Scientist: The target is an archaemetzincin from an unclassified Candidatus Hadarchaeia, possibly just one domain of it. Where does our 63-residue minibinder sit?

Colleague: Along an exposed strand of the target and the helix beside it. The structures and outcomes here all come from computation, not measurement.

Scientist: Here is the target: MIIEIVTMGEIPLKLPRDLAYKLEKIYAKLVDGCLVGASLGIPSAAYNAQRNQYDANLILNRLLHRITGENRVLGVFGVDLYTSSCNLNFIFGQAQCPGRVALISLHRLKSEYYGEKPNYKLLLKRATKEAVHELGHTFGLGHCSNLKCVMSFSNSISDVDKKSSAFCGVCEKKLHL

And the starting binder: MKVLTILYLKGIFIYRVEYKGKIYYIYEKRGKFIKVYSPDEILSEEQKKEIVKELIKNYLKIN

A model of the two together, with the target as the first chain:
Amino acid sequence: MIIEIVTMGEIPLKLPRDLAYKLEKIYAKLVDGCLVGASLGIPSAAYNAQRNQYDANLILNRLLHRITGENRVLGVFGVDLYTSSCNLNFIFGQAQCPGRVALISLHRLKSEYYGEKPNYKLLLKRATKEAVHELGHTFGLGHCSNLKCVMSFSNSISDVDKKSSAFCGVCEKKLHL
Amino acid sequence: MKVLTILYLKGIFIYRVEYKGKIYYIYEKRGKFIKVYSPDEILSEEQKKEIVKELIKNYLKIN
Repeated sequence: MIIEIVTMGEIPLKLPRDLAYKLEKIYAKLVDGCLVGASLGIPSAAYNAQRNQYDANLILNRLLHRITGENRVLGVFGVDLYTSSCNLNFIFGQAQCPGRVALISLHRLKSEYYGEKPNYKLLLKRATKEAVHELGHTFGLGHCSNLKCVMSFSNSISDVDKKSSAFCGVCEKKLHL
Repeated sequence: MKVLTILYLKGIFIYRVEYKGKIYYIYEKRGKFIKVYSPDEILSEEQKKEIVKELIKNYLKIN
């Protein structure tokens, strides 16, 4: 089975390719490869004007149409997300758990969001952690209490930066990695 | 040149590209371009070099 990466909105040109490389390495025992697929338009129906954000549930629902067999679809979204499923100010991503679709947003992973100069290497590091996290949900993993595990819940960019892109031993065993 | 899809499989990147109205497949392993394939024509070594050069310029080395 493979991971298909699908982009929506303005995404750094090389990021999907570099993410495909990272994900194949981390998920090597579960996936045969990664496909950087289509660039899709942002679905305007998901926009919430009061929040100036997009509802992740509606974005994930659009990605359902791309599912084939056991393959996963990872949406990489260029604008800000919230979820209608709970009362959070924003999210970095969301996924089916278990399931076939996952979504991350680069908006709050970018250094520019925090008033800093563009930093592609840092963006790729952050995006890798969030992609691994959301894809872990598609394989049935919940959140992990180990704050260094990629499956730990992140409330802030500091939480993302502090955790690893790797699974802890407990989560690895659950995935049979 | 426009990169349509990229497949990463077994250590090899396969770039499916559109260039001058035709489709090409470019194979890369660890930074080395090992094959260029066209479904529509047999490519000279000069054509293969041109296609790889365009991929590097337009996709891999963009700032």

How do they fit together?

Colleague: The binder's first strand pairs with the target's, with backbone hydrogen bonds from binder Ile6 and Tyr8 to target Val36 and Cys34. On the target helix, Arg17 is surrounded by binder side chains, including Phe13, Tyr15 and Glu28. This design is our initial baseline.

Scientist: What happens with the edit L9E?

Colleague: It is predicted to be severely damaging. Binder Leu9, on the first strand, rests against target Asp32, whereas the glutamate candidate cannot be placed reliably on the target. Putting one negative charge beside another is a plausible cause.

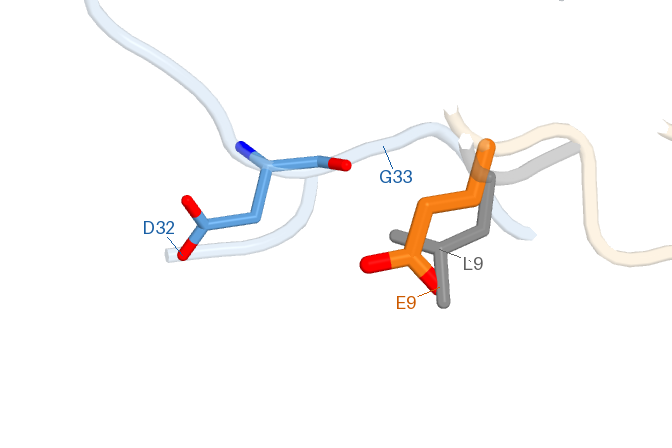
L9E beside target Asp32 and Gly33, with the old side chain gray, the new one orange and target residues blue. These views use one predicted model apiece and draw its polar contacts as dashes; the text goes by what most predictions agree on, which may be fewer bonds.

Scientist: How about K10G with K61V?

Colleague: The modelled interface deteriorates. Both are loop positions in the binder. Residue 10 only grazes target Asp32 before and after, and residue 61 has no consistent partner. Binder Thr5 gains target Gly37, while binder Leu60 loses target Arg17. Removing positive charge or loosening a loop could matter, but the two edits can't be separated.

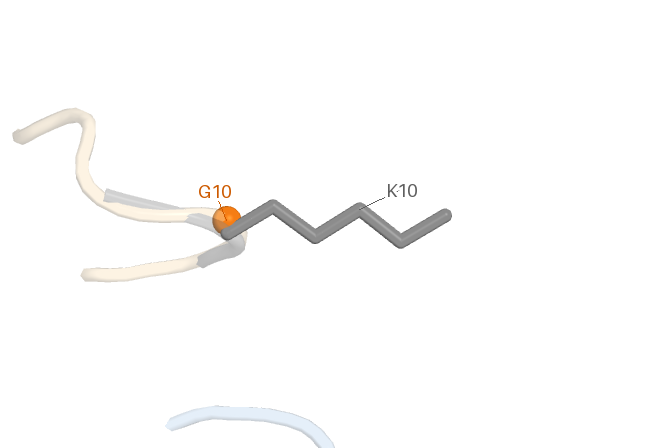
The K10G edit, with no target residue near enough to show.

Scientist: And L7M together with L60Q?

Colleague: The pair is predicted to be tolerated, with no real gain, so the baseline stays. On the binder's first strand, Met7 lies against target Leu35 as leucine does, presumably because both are sizeable and hydrophobic. In the binder helix, Gln60 gives up leucine's contact with target Arg17, and Tyr59 loses a hydrogen bond. New contacts from the binder's ends to target Pro12, Leu13 and Lys14 may compensate.

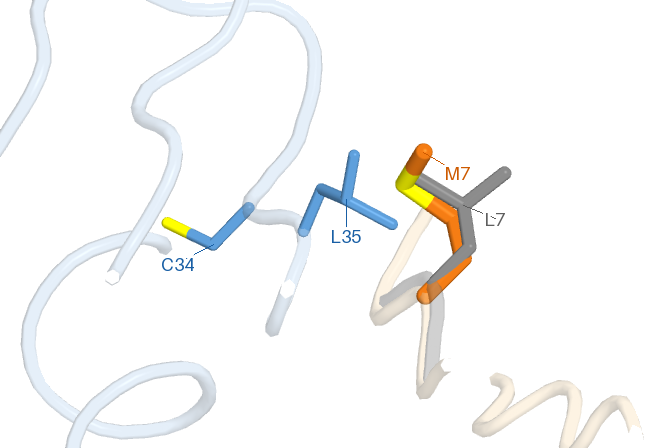
L7M next to target Cys34 and Leu35.

Scientist: What does combining T5S and L7S do?

Colleague: It is predicted to destabilize the complex greatly. In the baseline, binder Thr5 brushes target Leu35 and Val36, and Leu7 covers Leu35. With two serines on that strand, no dependable binding arrangement emerges. Lost hydrophobic cover is a likely reason, though this candidate cannot apportion the blame.

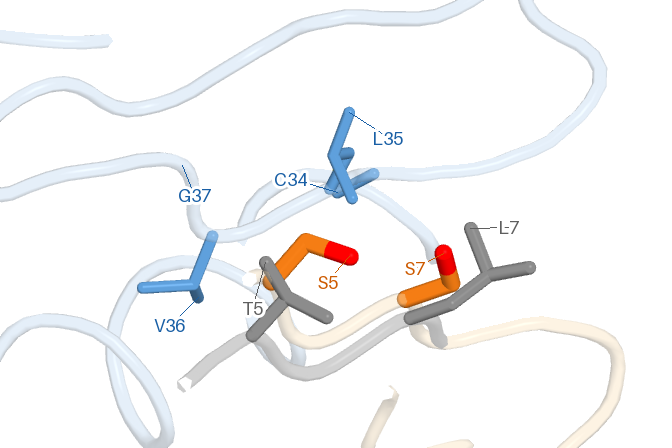
L7S and T5S alongside target Cys34, Leu35, Val36 and Gly37.

Scientist: What about Y59F?

Colleague: The modelled interface improves, and this becomes the baseline. Tyr59, in the binder helix, touches target Leu13 and Arg17 and hydrogen bonds to the Leu13 backbone. Phenylalanine keeps only the nonpolar contact with Leu13, and binder Leu60 loses target Arg17. However, binder Val3 and Ile6 now reach Leu13 too. I infer that enclosing this leucine is worth more than the hydroxyl's bond.

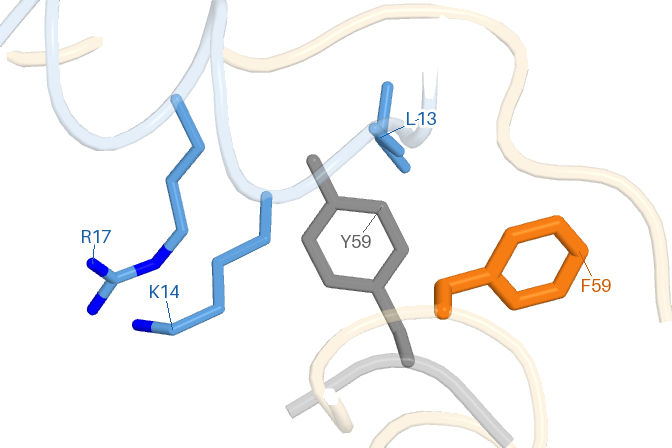
Y59F near target Leu13, Lys14 and Arg17.

Scientist: And F59I at that same position?

Colleague: That is predicted to stabilize the complex substantially, so Ile59 is carried forward. Where the ring meets target Leu13, isoleucine lies against target Lys14 and Arg17. Both have long hydrocarbon stems beneath their charges, and a compact, branched side chain may fit them better than a ring.

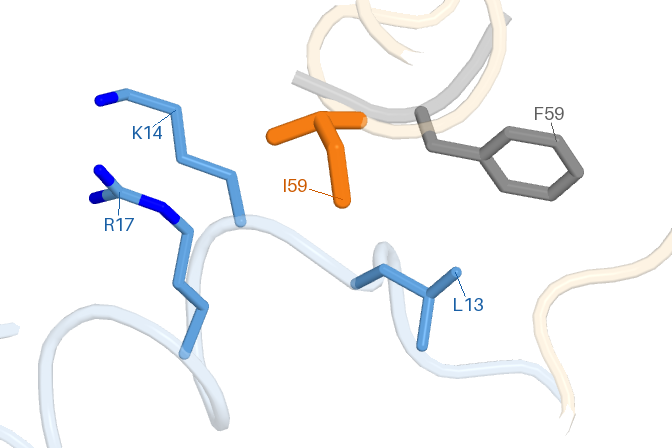
F59I with target Leu13, Lys14 and Arg17.

Scientist: Suppose we pair T5S with I59F?

Colleague: The combination is predicted to be damaging. Binder Thr5 sits against target Leu35 in this baseline, while serine only skims Leu35 and Val36. Phe59 reaches target Leu13 as well as Lys14 and Arg17, so touching more residues need not help. The previous comparison makes the ring a suspect, although serine may contribute.

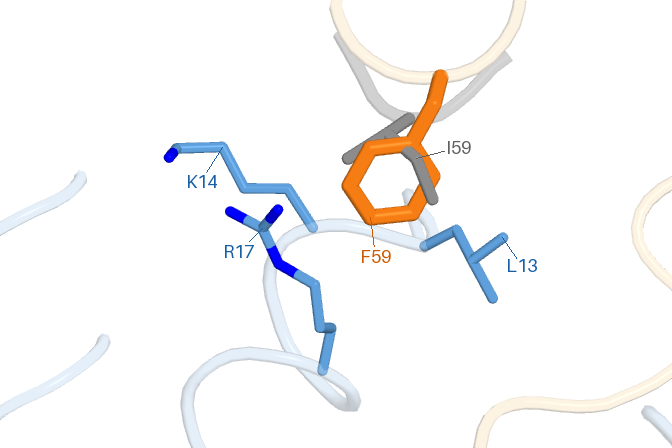
I59F facing target Leu13, Lys14 and Arg17.

Scientist: How does F13M fare?

Colleague: The modelled interface deteriorates sharply. Phe13, on the binder's second strand, spans target Arg17 and Tyr21, and methionine retains only Arg17. That arginine also loses its hydrogen bond from binder Tyr15 and its salt bridge with binder Glu28. The flat ring may hold it in position for those partners.

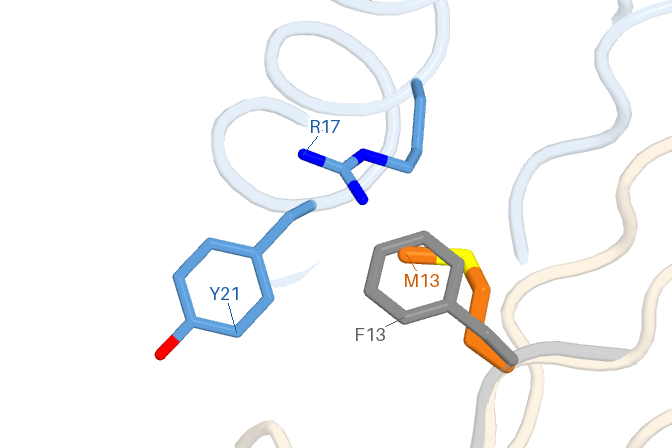
F13M beside target Arg17 and Tyr21.

Scientist: And F13V with E28I?

Colleague: Together they are predicted to be highly damaging, and the binder's placement becomes uncertain. Valine replaces the ring that meets target Arg17 and Tyr21, while isoleucine on the binder's third strand cannot form glutamate's salt bridge to Arg17. Either loss could be responsible, or both.

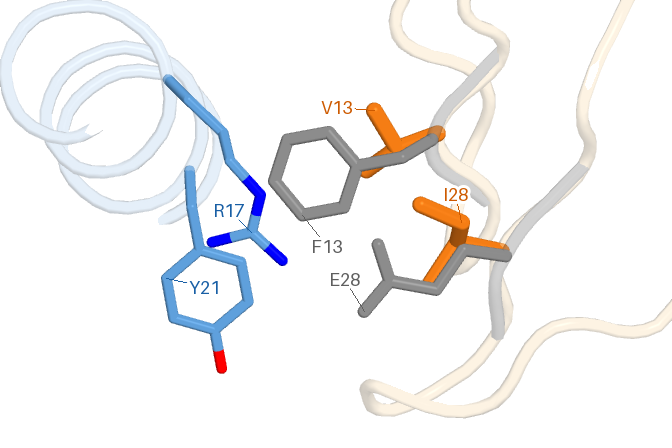
F13V and E28I by target Arg17 and Tyr21, with the candidate overlaid on the baseline pose.

Scientist: What is the effect of I62A?

Colleague: It is predicted to be tolerated, neither helping nor hurting, and we keep isoleucine. In this baseline, Ile62 in the binder's tail has no lasting partner, and alanine merely grazes target Pro12. The larger side chain appears to add little.

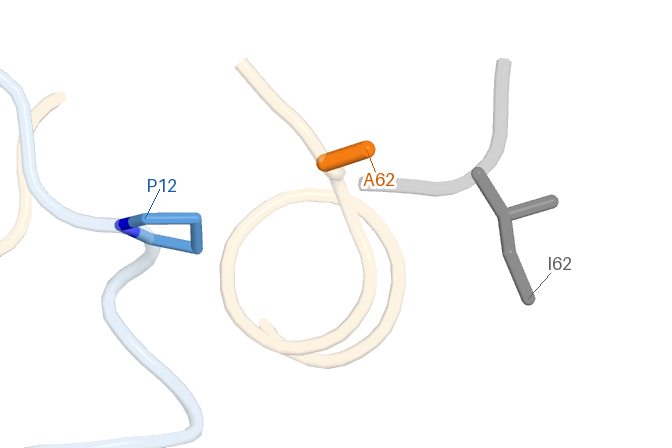
I62A near target Pro12, with the baseline binder overlaid on the new pose.

Scientist: What about T5S alongside L9M?

Colleague: This candidate is predicted to be advantageous, and both edits enter the baseline. Binder Ser5 has a lighter contact with target Leu35 than threonine does, but Met9 extends leucine's contact with target Asp32 to include Gly33. A flexible, uncharged chain may follow that loop well, though neither edit appears alone to settle the credit.

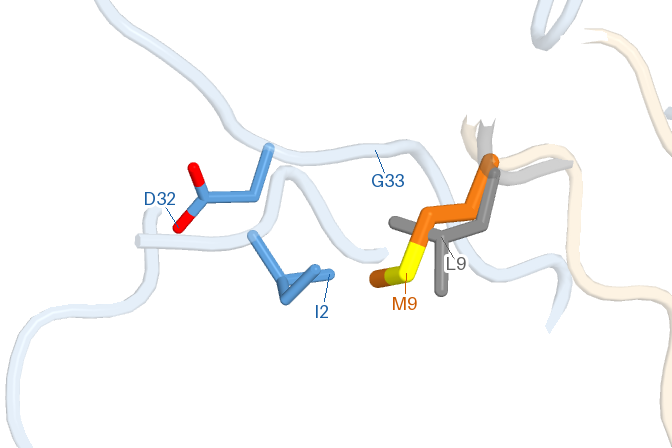
L9M among target Ile2, Asp32 and Gly33.

Scientist: Does R30K make a difference?

Colleague: The modelled interface is essentially unchanged, so arginine stays. Neither side chain on this binder loop engages the target consistently, and the positive charge is preserved.

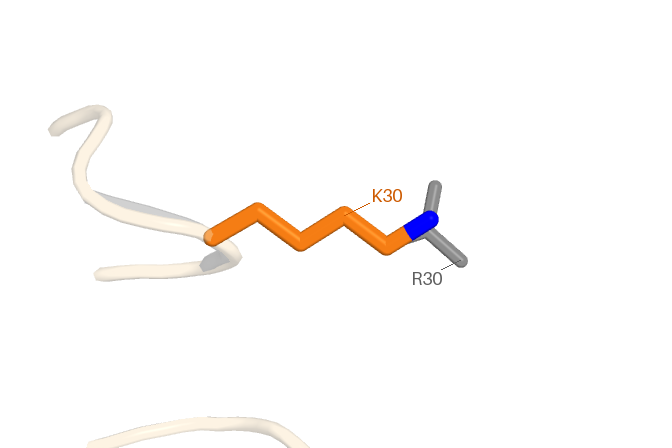
The R30K edit, with no target residue within drawing range.

Scientist: How about L7N?

Colleague: A large destabilization of the complex is predicted. Binder Leu7 lies against target Leu35, whereas asparagine makes only glancing contact with Cys34 and Leu35. The two side chains are similar in size, which suggests that the polar amide is the problem.

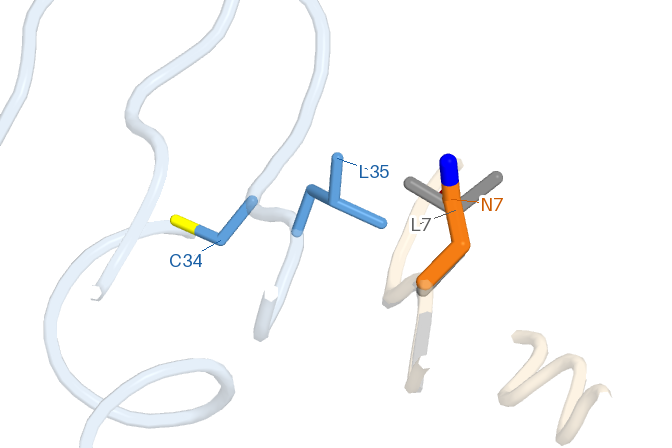
L7N opposite target Cys34 and Leu35.

Scientist: And K10E?

Colleague: The modelled interface deteriorates. Binder Lys10 lightly touches target Glu24 and Asp32, and glutamate keeps only a faint contact with Glu24. Such weak contacts explain little, but reversing the charge near two acids could replace attraction with repulsion. That would also fit the earlier candidate with glycine here, which lacks the positive charge too.

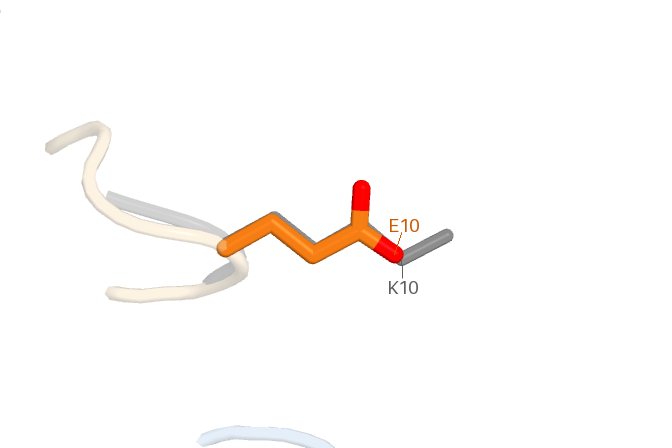
The K10E edit, shown without any target residue.

Scientist: What does F13I give?

Colleague: It is predicted to be very damaging. Unlike phenylalanine, binder Ile13 holds neither target Arg17 nor Tyr21. Binder Tyr8 picks up target Arg17 and Ala20, and binder Lys10 gains a backbone hydrogen bond with target Glu24, while binder Val3 loses target Leu13. The new contacts apparently cannot replace the ring. As with methionine, being hydrophobic seems insufficient.

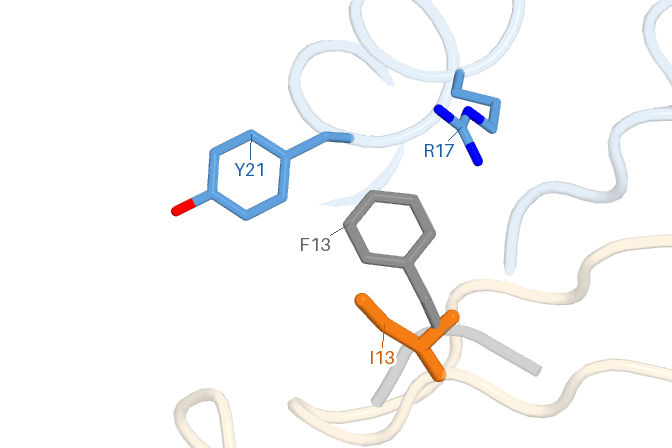
F13I next to target Arg17 and Tyr21.

Scientist: And L4N with K61R?

Colleague: These edits are predicted to be tolerated, without benefit, and the baseline stands. Binder residue 4, on the first strand, skims target Val36, Gly37 and Ala38 either way, and binder residue 61 just reaches target Pro12 as lysine or arginine. Both seem peripheral.

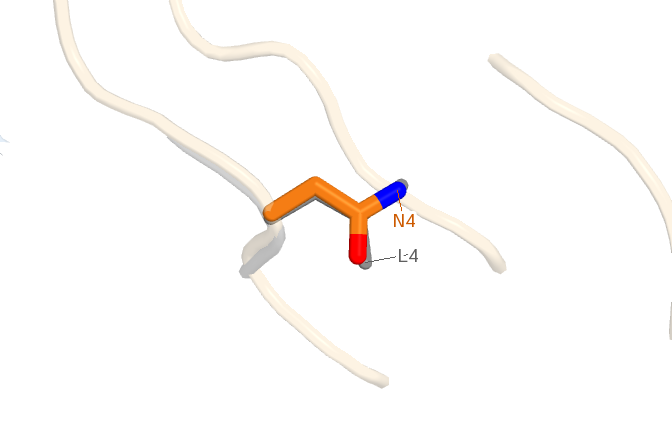
The L4N edit, with no target residue close enough to include.

Scientist: What happens with L7E?

Colleague: The modelled interface deteriorates severely. Binder Glu7 only brushes target Cys34 and Leu35, giving up leucine's close fit against Leu35. A carboxylate is probably a poor neighbour for that nonpolar side chain, in keeping with the asparagine and serine candidates.

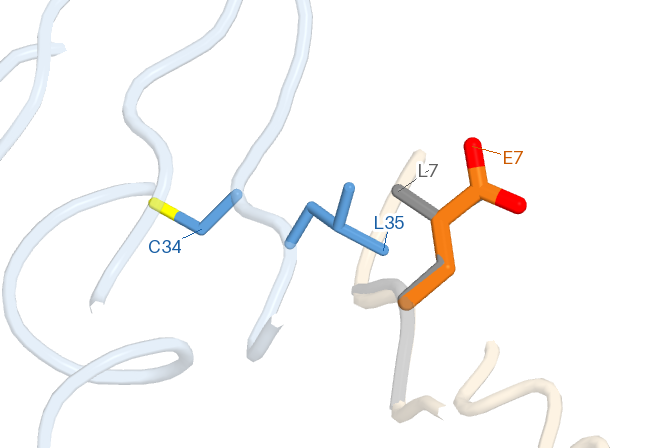
L7E alongside target Cys34 and Leu35.

Scientist: Which design comes out best overall?

Colleague: The one carrying T5S, L9M and Y59I relative to the start. Its modelled interface is greatly improved and confidently predicted. Ile59 now lies against target Leu13 and Lys14.

Its sequence is: MKVLSILYMKGIFIYRVEYKGKIYYIYEKRGKFIKVYSPDEILSEEQKKEIVKELIKNILKIN

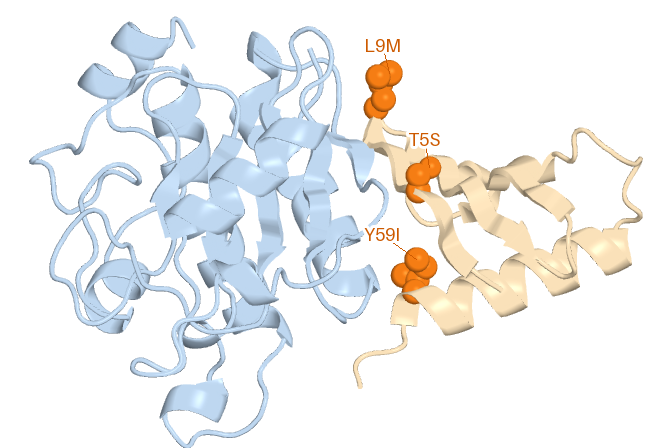
The final complex, with the target pale blue, the binder pale orange and side chains that differ from the start as orange spheres.

Scientist: So what does this target want from a binder?

Colleague: The predictions favor a paired strand with hydrophobic side chains along it. Binder Ile6 and Tyr8 supply the backbone bonds to target Val36 and Cys34, although neither is varied here. Binder position 7 should cover target Leu35 with leucine, or possibly methionine. Position 9 suits an uncharged chain by target Asp32, with methionine favored in the company of Ser5.

Against the target helix, the predictions favor binder Phe13 spanning Arg17 and Tyr21, with binder Tyr15 and Glu28 as the arginine's polar partners. Binder position 59 does best with isoleucine near target Leu13 and Lys14, ahead of either aromatic ring. Binder positions 4, 30 and 62 look forgiving.

The things to avoid in the binder, on these predictions, are polar side chains at 7, acids at 9 or 10, and swapping the ring at 13 for an aliphatic side chain.